# Antibody interface swaps against a ubiquitin-like domain

The target was a ubiquitin-like domain-containing protein from the BOP clade.

Target sequence: MEVTFERTKQQAFTLEIWYFSTVRQVKELVMQKTDIPVESQRLFLRGKELVDDDKGVQDYSVVEGSRILVVRRRPPAARRAET

Starting antibody Fv, numbered sequentially along each chain: VH: QVQLVESGGGVVQPGRSLRLSCAASGFTFSKHVMHWVRQAPGKGLEWVALILGKGTQRYYADSVKGRFTISRDNSKNTVYLQVNTLRAEDTALYYCARAALGKGHPRSVRLDYWGQGTLVTVSS VL: QSVLTQPPSVSAAPGQMVTISCSGSSSNIGSSGVSWYQHLPGTAPKLLIYDNNKRPSGIPDRFSGSKSGTSVTLGITGLQTGDEADYYCGTWDLSLNAYVFGGGTKLTVL

The predicted pose of the binder on its target:
């Protein structure tokens, strides 16, 4: 299925998604396109967040032609003091 | 009217490679997910791989990951399976199958047309 | 050792009914729709049932499917000698990221 991904003030893009993909697998494809890390992604369909990365995208009613808003969260606060 | 014709099978030694082909006709090939399914002698059906209609994503059974590559050429209406590092357990009849188009919320993988298969025999 | 468990064989007389079970888990039958395939010797497999209980065009209504939890059942009524075949359930598994078949059930019509 083809799904369009939108970002505020960015050009939208369309990806071909396996219908039985998990939310995590979709976030991985978005990362390949945008370089946004999977853990930094929030995905919204009509204002509802796809919160469970292990759920199938069909459980969130993602279908052919769906438009998903991609929001980048900031990474968890500077936990990496090590070198 | 829908036809799937596999080719490229044969007798090969362990560790060798083959390229299997499946020529499709009678439908809009680029819209359909294509699958390979095999059946070893005296065994059941085993799913091997799938490729999405635009060829942008591929999925494999664990038994073939890293050894087999599915690909497609939509200009030739053909799907391929490159079978590398062949083992005795890869001896099977290899089927090409078409997934039906889903409308709305497809709830299952629907392999609605199959070819007759091409035989791969791995023999020392 | 199939991910989906089917009985190895079933049999019944012509004109009778048979059921074939297929048991899975929450990651496959519990999450995804099931298809059933008929495999007659010397032919390509044929789709009988999809989405647990729907028939493709050309499949007679004596073939039926049902789902309960993580198990599905194929029902065949009015058995004919031409129904002797191997029968497979198949579905997507979200944990394996793979399509999985049952081990197959051989139907004998006596």
């Amino acid at each position: 299925m083809e799904v369009t991904f939108e970002r505020t003030k960015q050009q939208a893009f369309t990806l071909e998604i396996w219908y039985f993909s998990t939310v995590r697998q979709v976030k991985e494809l978005v990362m390949q396109k945008t370089d946004i890390p999977v853990e930094s992604q929030r995905l919204f369909l009509r204002g509802k967040e796809l919160v469970d990365d292990d759920k199938g995208v069909q459980d969130y009613s993602v279908v052919e032609g769906s438009r998903i808003l991609v929001v980048r969260r900031r990474p968890p606060a500077a936990r990496r003091a090590e070198t | 009217q829908v036809q799937l014709v596999e080719s490229g099978g044969g007798v090969v030694q362990p560790g060798r490679s083959l390229r299997l082909s499946c020529a499709a006709s009678g439908f809009t090939f680029s819209k359909h997910v294509m699958h390979w399914v095999r059946q070893a002698p005296g065994k059941g059906l085993e799913w091997v791989a799938l490729i999405l209609g635009k060829g942008t994503q591929r999925y494999y059974a664990d038994s073939v990951k890293g050894r087999f590559t599915i690909s497609r050429d939509n200009s030739k209406n053909t799907v391929y399976l490159q079978v590398n590092t062949l083992r005795a357990e890869d001896t099977a009849l290899y089927y090409c199958a078409r997934a039906a188009l889903g409308k709305g919320h497809p709830r299952s993988v629907r392999l609605d047309y199959w070819g007759q298969g091409t035989l791969v025999t791995v023999s020392s | 050792q199939s991910v989906l468990t089917q009985p190895p064989s079933v049999s019944a007389a012509p004109g009778q009914m048979v059921t074939i079970s297929c048991s899975g888990s929450s990651s496959n039958i519990g999450s995804s729709g099931v298809s059933w395939y008929q495999h007659l010797p010397g032919t390509a497999p044929k789709l009988l049932i999809y989405d647990n209980n729907k028939r493709p065009s050309g499949i007679p209504d004596r073939f039926s499917g049902s789902k309960s939890g993580t198990s599905v059942t194929l029902g065949i009524t009015g058995l004919q000698t031409g129904d002797e075949a191997d029968y497979y359930c198949g579905t997507w598994d979200l944990s394996l990221n793979a399509y999985v078949f049952g081990g197959g059930t051989k139907l004998t019509v006596l």

All structures and binding changes here were predicted by computation rather than measured.

## CDR-L3 and CDR-H1

The first variant combined light-chain W92F and N97H, and it scored far below the starting design. In CDR-L3, Phe92 still lay against the target's Trp18 and Phe20, while His97 kept the hydrogen bond to target Gln25 and also reached Trp18. Elsewhere, heavy-chain Val33, Gln57 and Pro106 lost packing, while heavy-chain Arg107 gained contacts, including a salt bridge to target Asp59. The cost may have come from a shift across the interface.

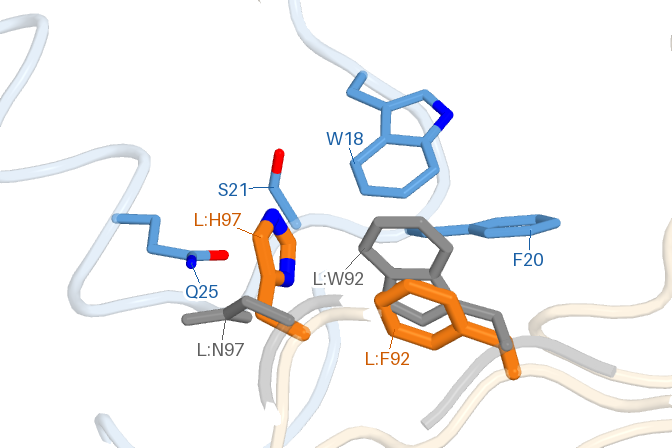
Light-chain W92F and N97H, with old side chains in gray, new ones in orange, and target Trp18, Phe20, Ser21 and Gln25 in blue. Dashes in these pictures mark polar contacts in a single prediction; the description keeps to bonds found in a majority of the models.

Heavy-chain V33G with S108N was predicted to diminish binding sharply. Val33 in CDR-H1 had rested on target Trp18, and glycine, lacking a side chain, made no lasting contact. Position 108 only grazed target Phe20 either way. Despite new packing elsewhere, light-chain Asn97 lost its bond to target Gln25. Uncovering part of Trp18 plausibly contributed.

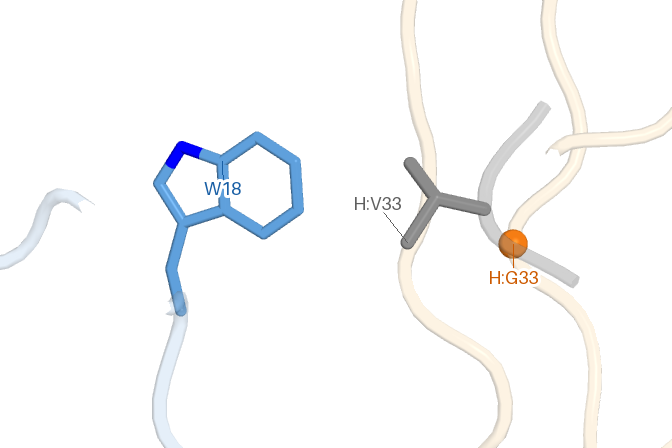
Heavy-chain V33G beside target Trp18.

## CDR-H2 and the light-chain loops

Pairing heavy-chain T56S with light-chain W92F ranked far lower than the start. Thr56 had hydrogen-bonded to target Glu16, and Trp92 had covered target Trp18 and Phe20. Both swaps preserved the general chemistry while shrinking the side chain, yet the variant could not be placed reliably on the target, leaving no new contacts to interpret.

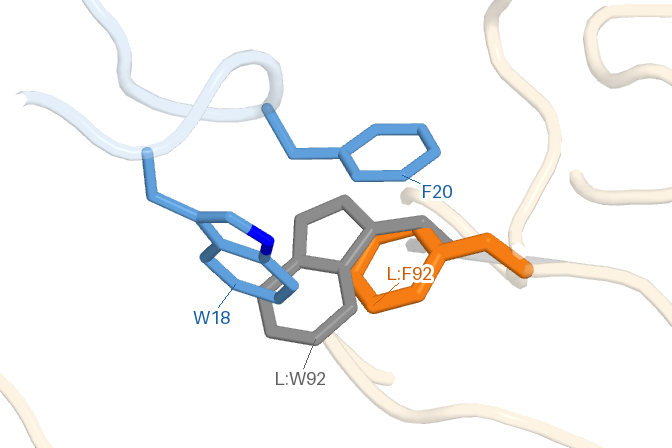
Light-chain W92F with target Trp18 and Phe20.

Heavy-chain L52Q, T56D and R107G together scored far below the start, with no dependable binding geometry. Leu52 in CDR-H2 had spanned target Glu16, Ile17 and Trp18, whereas Arg107 had only brushed target Phe20. Glutamine may have been too polar for the leucine's site, and Asp56 would have brought a negative charge toward Glu16.

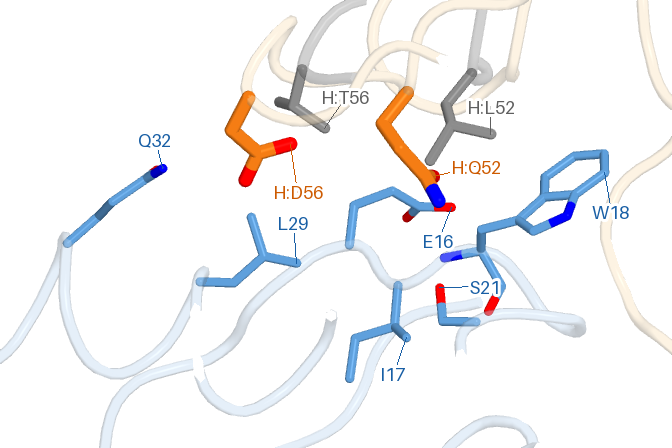
Heavy-chain L52Q and T56D among target residues including Glu16, Ile17 and Trp18.

A variant carrying heavy-chain L52I with light-chain S32E and N97T also ranked far lower. Its position on the target was uncertain. The branch near isoleucine's backbone might have spoiled the fit that leucine had, but the residue bonding to target Gln25 changed too, and a charge appeared near target Phe20.

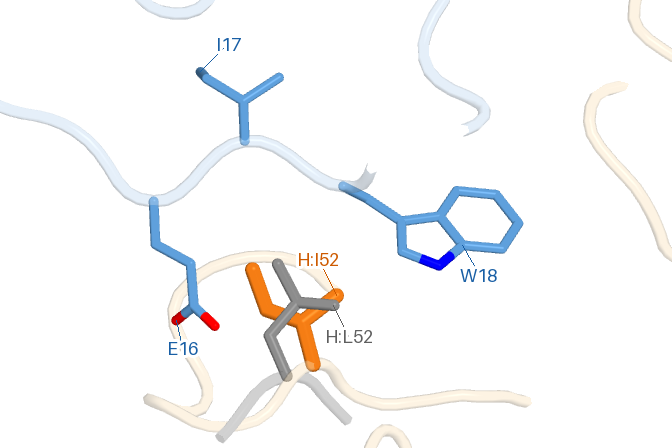
Heavy-chain L52I against target Glu16, Ile17 and Trp18.

Heavy-chain L52H, joined by light-chain W92L and L94I, was predicted to diminish binding greatly. No trustworthy complex emerged. Leu94 had been at the fringe of the interface, but Leu52 and Trp92 had both pressed on target Trp18, so replacing them together probably disturbed the packing around that ring.

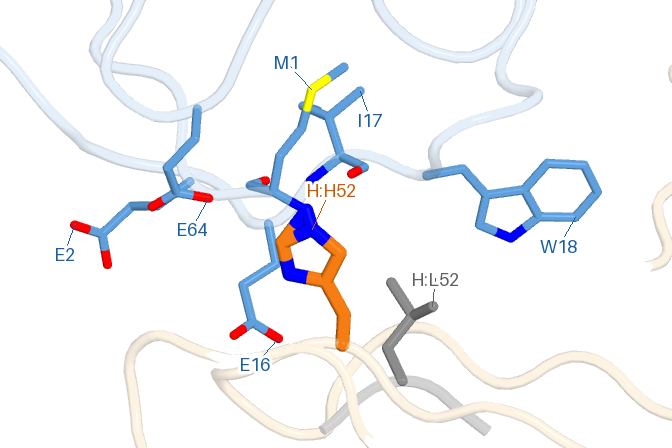
Heavy-chain L52H with nearby target residues, including Glu16, Ile17 and Trp18.

## CDR-H3 and the light-chain loops

The heavy-chain swaps P106I and R107I scored above the start. Pro106 in CDR-H3 had contacted target Tyr19. Ile106 kept that contact, extended to target Phe20 and made a backbone hydrogen bond to target Gln58. Ile107, like the arginine, hardly met Phe20, while heavy-chain Tyr59 gained a hydrogen bond to target Ser21.

A larger hydrophobic side chain and a backbone freed from proline's ring may have suited this aromatic patch, although neither swap was tested alone. Both were carried forward in the new running best.

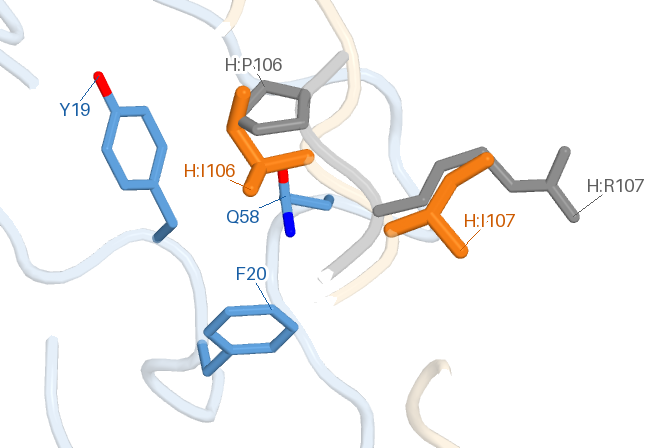
Heavy-chain P106I and R107I with target Tyr19, Phe20 and Gln58.

On that background, light-chain W92V and L94F ranked far lower. Trp92 had lain against target Trp18 and Phe20, and Leu94 against target Thr22. Valine offered much less surface than tryptophan, and a ring at 94 apparently could not compensate, though the modelled complex was too uncertain to show why.

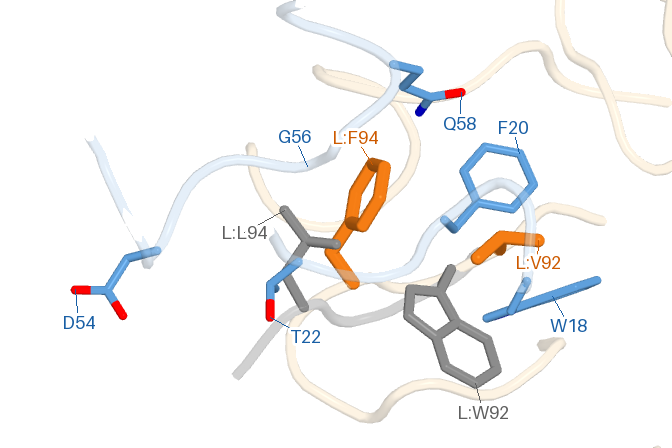
Light-chain W92V and L94F near target residues including Trp18, Phe20 and Thr22.

Heavy-chain A99L with light-chain S32N and N97S was predicted to boost binding over the running best. Ala99 had made no consistent contact, whereas Leu99 reached target Trp18 and Tyr19. In CDR-L1, Asn32 settled against target Phe20, which serine had only skimmed. Ser97 preserved the hydrogen bond to target Gln25.

The likely benefit was fuller packing around the aromatic rings with the polar contact intact, but the individual shares were unknown. All three swaps joined the running best.

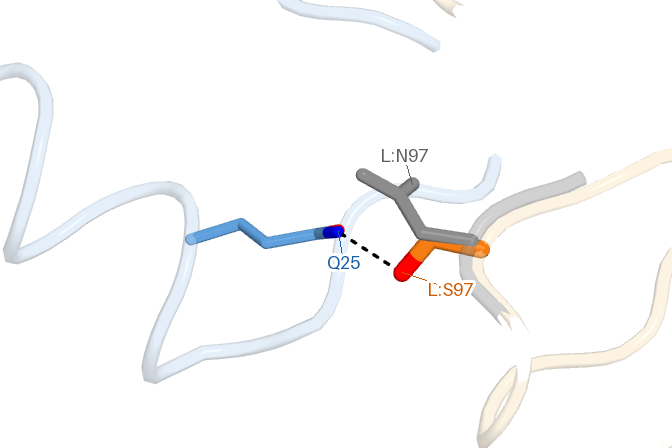
Light-chain N97S beside target Gln25.

## CDR-H2, CDR-H3 and their neighbours

With heavy-chain K54I and S108D, the design fell far below the running best. Lys54 had packed against target Glu2 and formed a salt bridge with it. Ile54 lost these contacts while retaining those with target Glu16. Asp108 stayed peripheral, but heavy-chain His105 and Ile106 stopped packing against target Gln58 and Phe20, respectively. Both the missing charge pair and a disturbed CDR-H3 could have mattered.

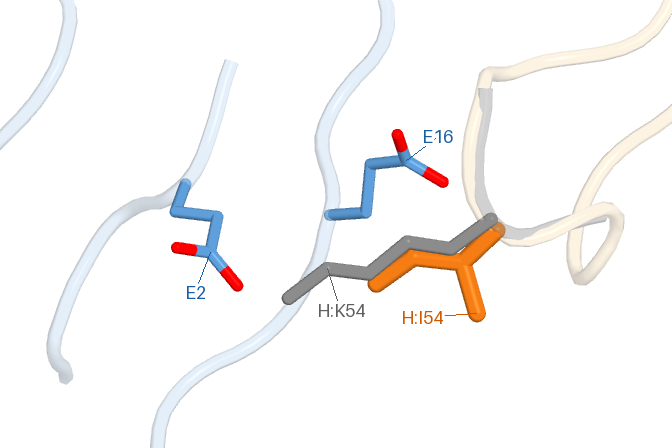
Heavy-chain K54I with target Glu2 and Glu16.

Heavy-chain Y59I and V109T plus light-chain W92L ranked far lower and gave no reliable placement. All the original residues had touched target Trp18, with Val109 and Trp92 also meeting target Phe20. Isoleucine and leucine lacked the polar groups to replace Tyr59's hydrogen bond to target Ser21 or Trp92's to the Phe20 backbone, and threonine put a hydroxyl in a hydrophobic spot. Any of these may have hurt.

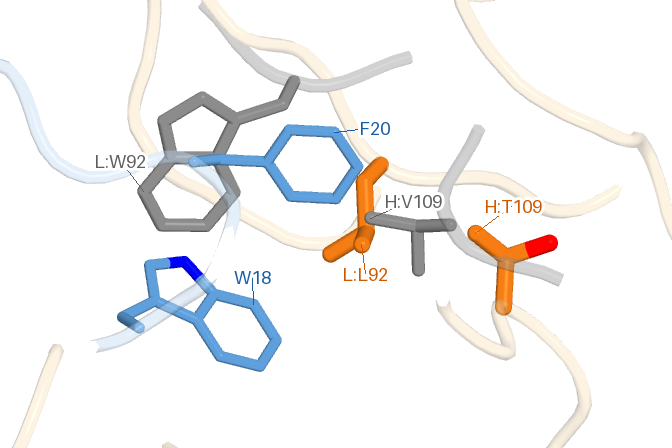
Light-chain W92L and heavy-chain V109T around target Trp18 and Phe20.

The heavy-chain combination K54G, Q57R and G104P was predicted to diminish binding substantially. Gly54 kept the backbone bond to target Glu16 but lost lysine's packing and salt bridge. Arg57 still touched target Leu29, without glutamine's bond to the Glu16 backbone. Pro104 remained marginal, while heavy-chain Tyr59, His105 and Ile106 all lost interactions, suggesting damage spread over both loops.

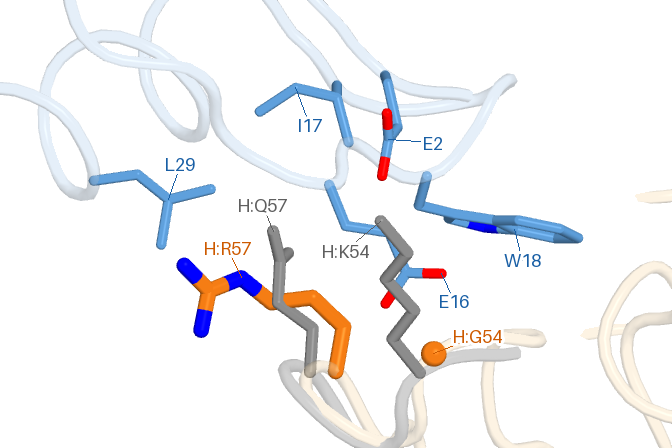
Heavy-chain Q57R and K54G with target residues including Glu2, Glu16 and Leu29.

Heavy-chain G53E, G104W and S108N scored far below the running best. Glu53 retained the backbone bond to target Glu16 but set a like charge beside it, which was probably repulsive. Neither Trp104 nor Asn108 made appreciable contact. Heavy-chain Ile107 gained packing on target Phe20, but neighbouring His105 and Ile106 lost their own packing.

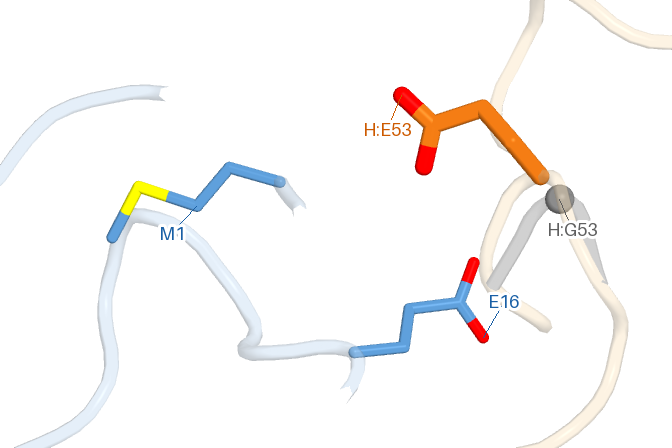
Heavy-chain G53E beside target Met1 and Glu16.

Swapping in heavy-chain H105E and I106K gave a variant that ranked lower. Glu105 only grazed target Gln58, where histidine had packed. Lys106 met Gln58 and formed a salt bridge with target Asp59, but gave up target Tyr19 and Phe20. Heavy-chain Ile107 took over the Tyr19 contact and the backbone bond to Gln58, while heavy-chain Leu52 and Tyr59 and light-chain Trp92 lost interactions. The new charge pair apparently did not repay the rearrangement.

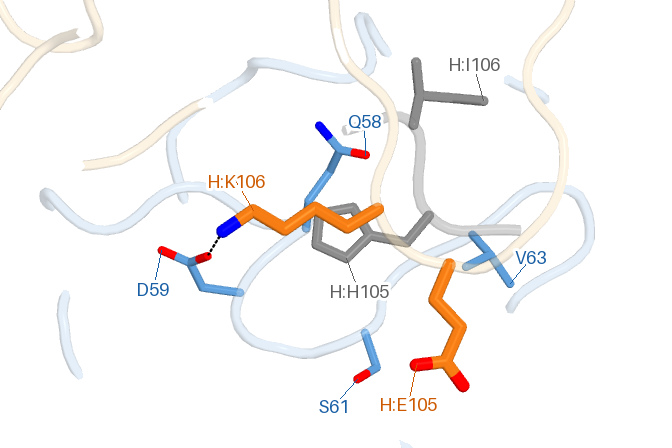
Heavy-chain I106K and H105E with target Gln58, Asp59, Ser61 and Val63, the old binder laid onto the new pose.

Heavy-chain L52Y with light-chain L94V was predicted to diminish binding severely. The variant found no convincing orientation on the target. Tyrosine may have been too bulky for leucine's place along target Glu16, Ile17 and Trp18, and the shorter valine may have fallen short of Leu94's target partners, Thr22 and Gly56.

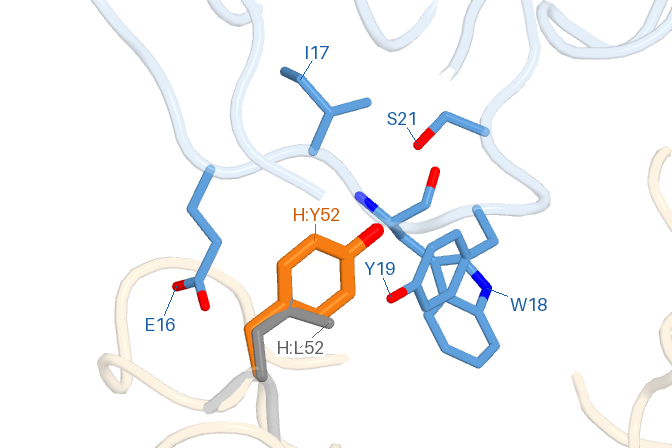
Heavy-chain L52Y laid onto the earlier design's pose, near target residues including Glu16, Ile17 and Trp18.

Heavy-chain L52K and S108I likewise ranked far lower, without a credible complex. Ser108 had scarcely touched the target, so suspicion fell mainly on the loss of Leu52's packing. Although lysine might have paired with target Glu16, this site seemed to depend more on hydrophobic shape.

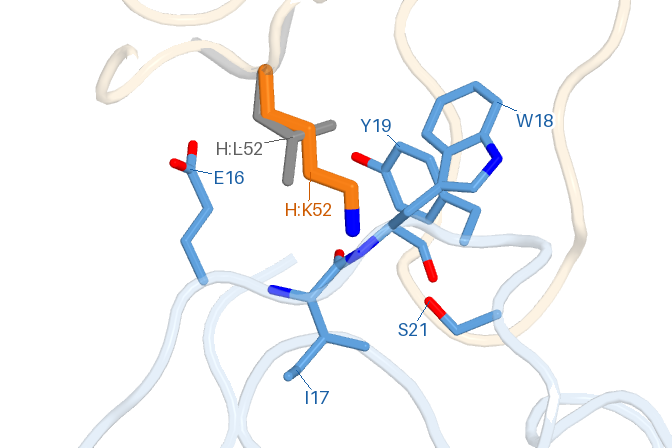
Heavy-chain L52K superimposed on the earlier design's pose, with target residues including Glu16, Ile17 and Trp18.

Heavy-chain G55L and S108T with light-chain N32D scored below the running best. Leu55 found no stable partner, Thr108 stayed marginal, and Asp32 still lay against target Phe20, now with a charge beside the ring. Heavy-chain Thr56 shifted its bond to the backbone of target Glu16, and heavy-chain Gln57 gained bonds to target Trp18 and Ser21. In CDR-H3, His105 and Ile106 lost some packing. These mixed changes did not clearly explain the result.

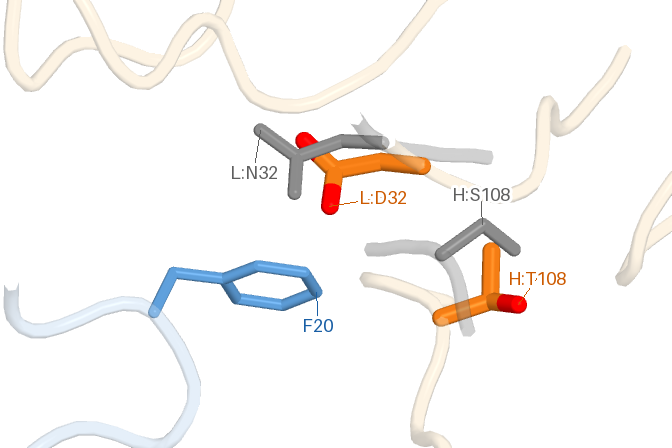
Light-chain N32D and heavy-chain S108T around target Phe20.

Heavy-chain K54Y and I106V together with light-chain W92I ranked far lower. No bound arrangement could be trusted. The swaps removed the charge that had paired with target Glu2 and shrank side chains that had covered target Trp18, Tyr19 and Phe20, so several losses may have added up.

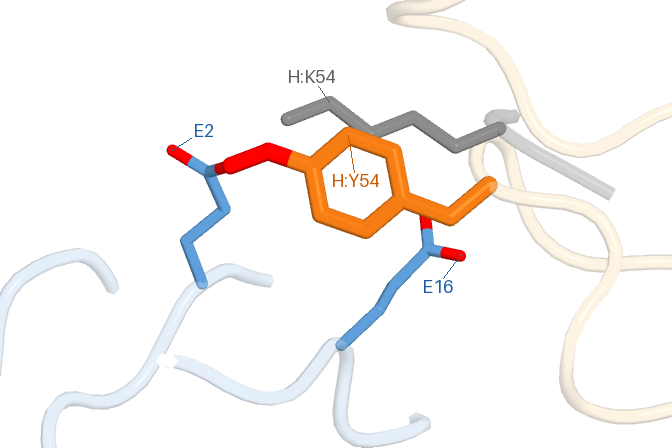
Heavy-chain K54Y with target Glu2 and Glu16.

## The whole interface

The best design overall carried heavy-chain A99L, P106I and R107I with light-chain S32N and N97S. It ranked far higher than the start, and its interface was predicted with confidence.

Final sequence: VH: QVQLVESGGGVVQPGRSLRLSCAASGFTFSKHVMHWVRQAPGKGLEWVALILGKGTQRYYADSVKGRFTISRDNSKNTVYLQVNTLRAEDTALYYCARLALGKGHIISVRLDYWGQGTLVTVSS VL: QSVLTQPPSVSAAPGQMVTISCSGSSSNIGSNGVSWYQHLPGTAPKLLIYDNNKRPSGIPDRFSGSKSGTSVTLGITGLQTGDEADYYCGTWDLSLSAYVFGGGTKLTVL

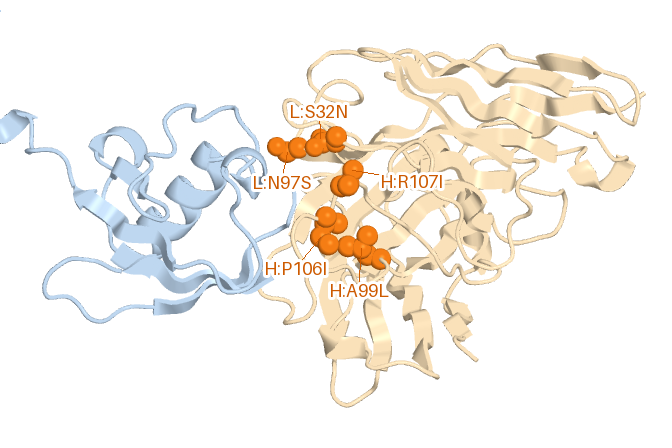
The whole final complex, with the target in pale blue, the binder in pale orange and side chains that differ from the start as orange spheres.

Above all, the predictions favored close, mostly hydrophobic packing around the target's Trp18, Tyr19 and Phe20. Heavy-chain Val33, Leu50, Leu52, Tyr59 and Val109 and light-chain Trp92 supplied the core. The improved designs extended it with aliphatic side chains at heavy-chain 99 and 106 and a neutral asparagine at light-chain 32. Every variant that replaced heavy-chain Leu52 or light-chain Trp92 ranked far lower, even with similar residues, although each also carried other swaps.

Around that core, the predictions favored matched polar partners. Heavy-chain Gly53, Lys54, Thr56 and Gln57 hydrogen-bonded to target Glu16, and the lysine's positive charge met target Glu2. At light-chain 97, a small serine sufficed to bond with target Gln25, while heavy-chain His105 and the Ile106 backbone engaged target Gln58.

The changes to avoid, as far as grouped swaps could show, were shrinking the side chains around the aromatic patch, placing acids near target Glu16, removing the heavy-chain Lys54 charge, and trading hydrophobic packing in CDR-H3 for a salt bridge.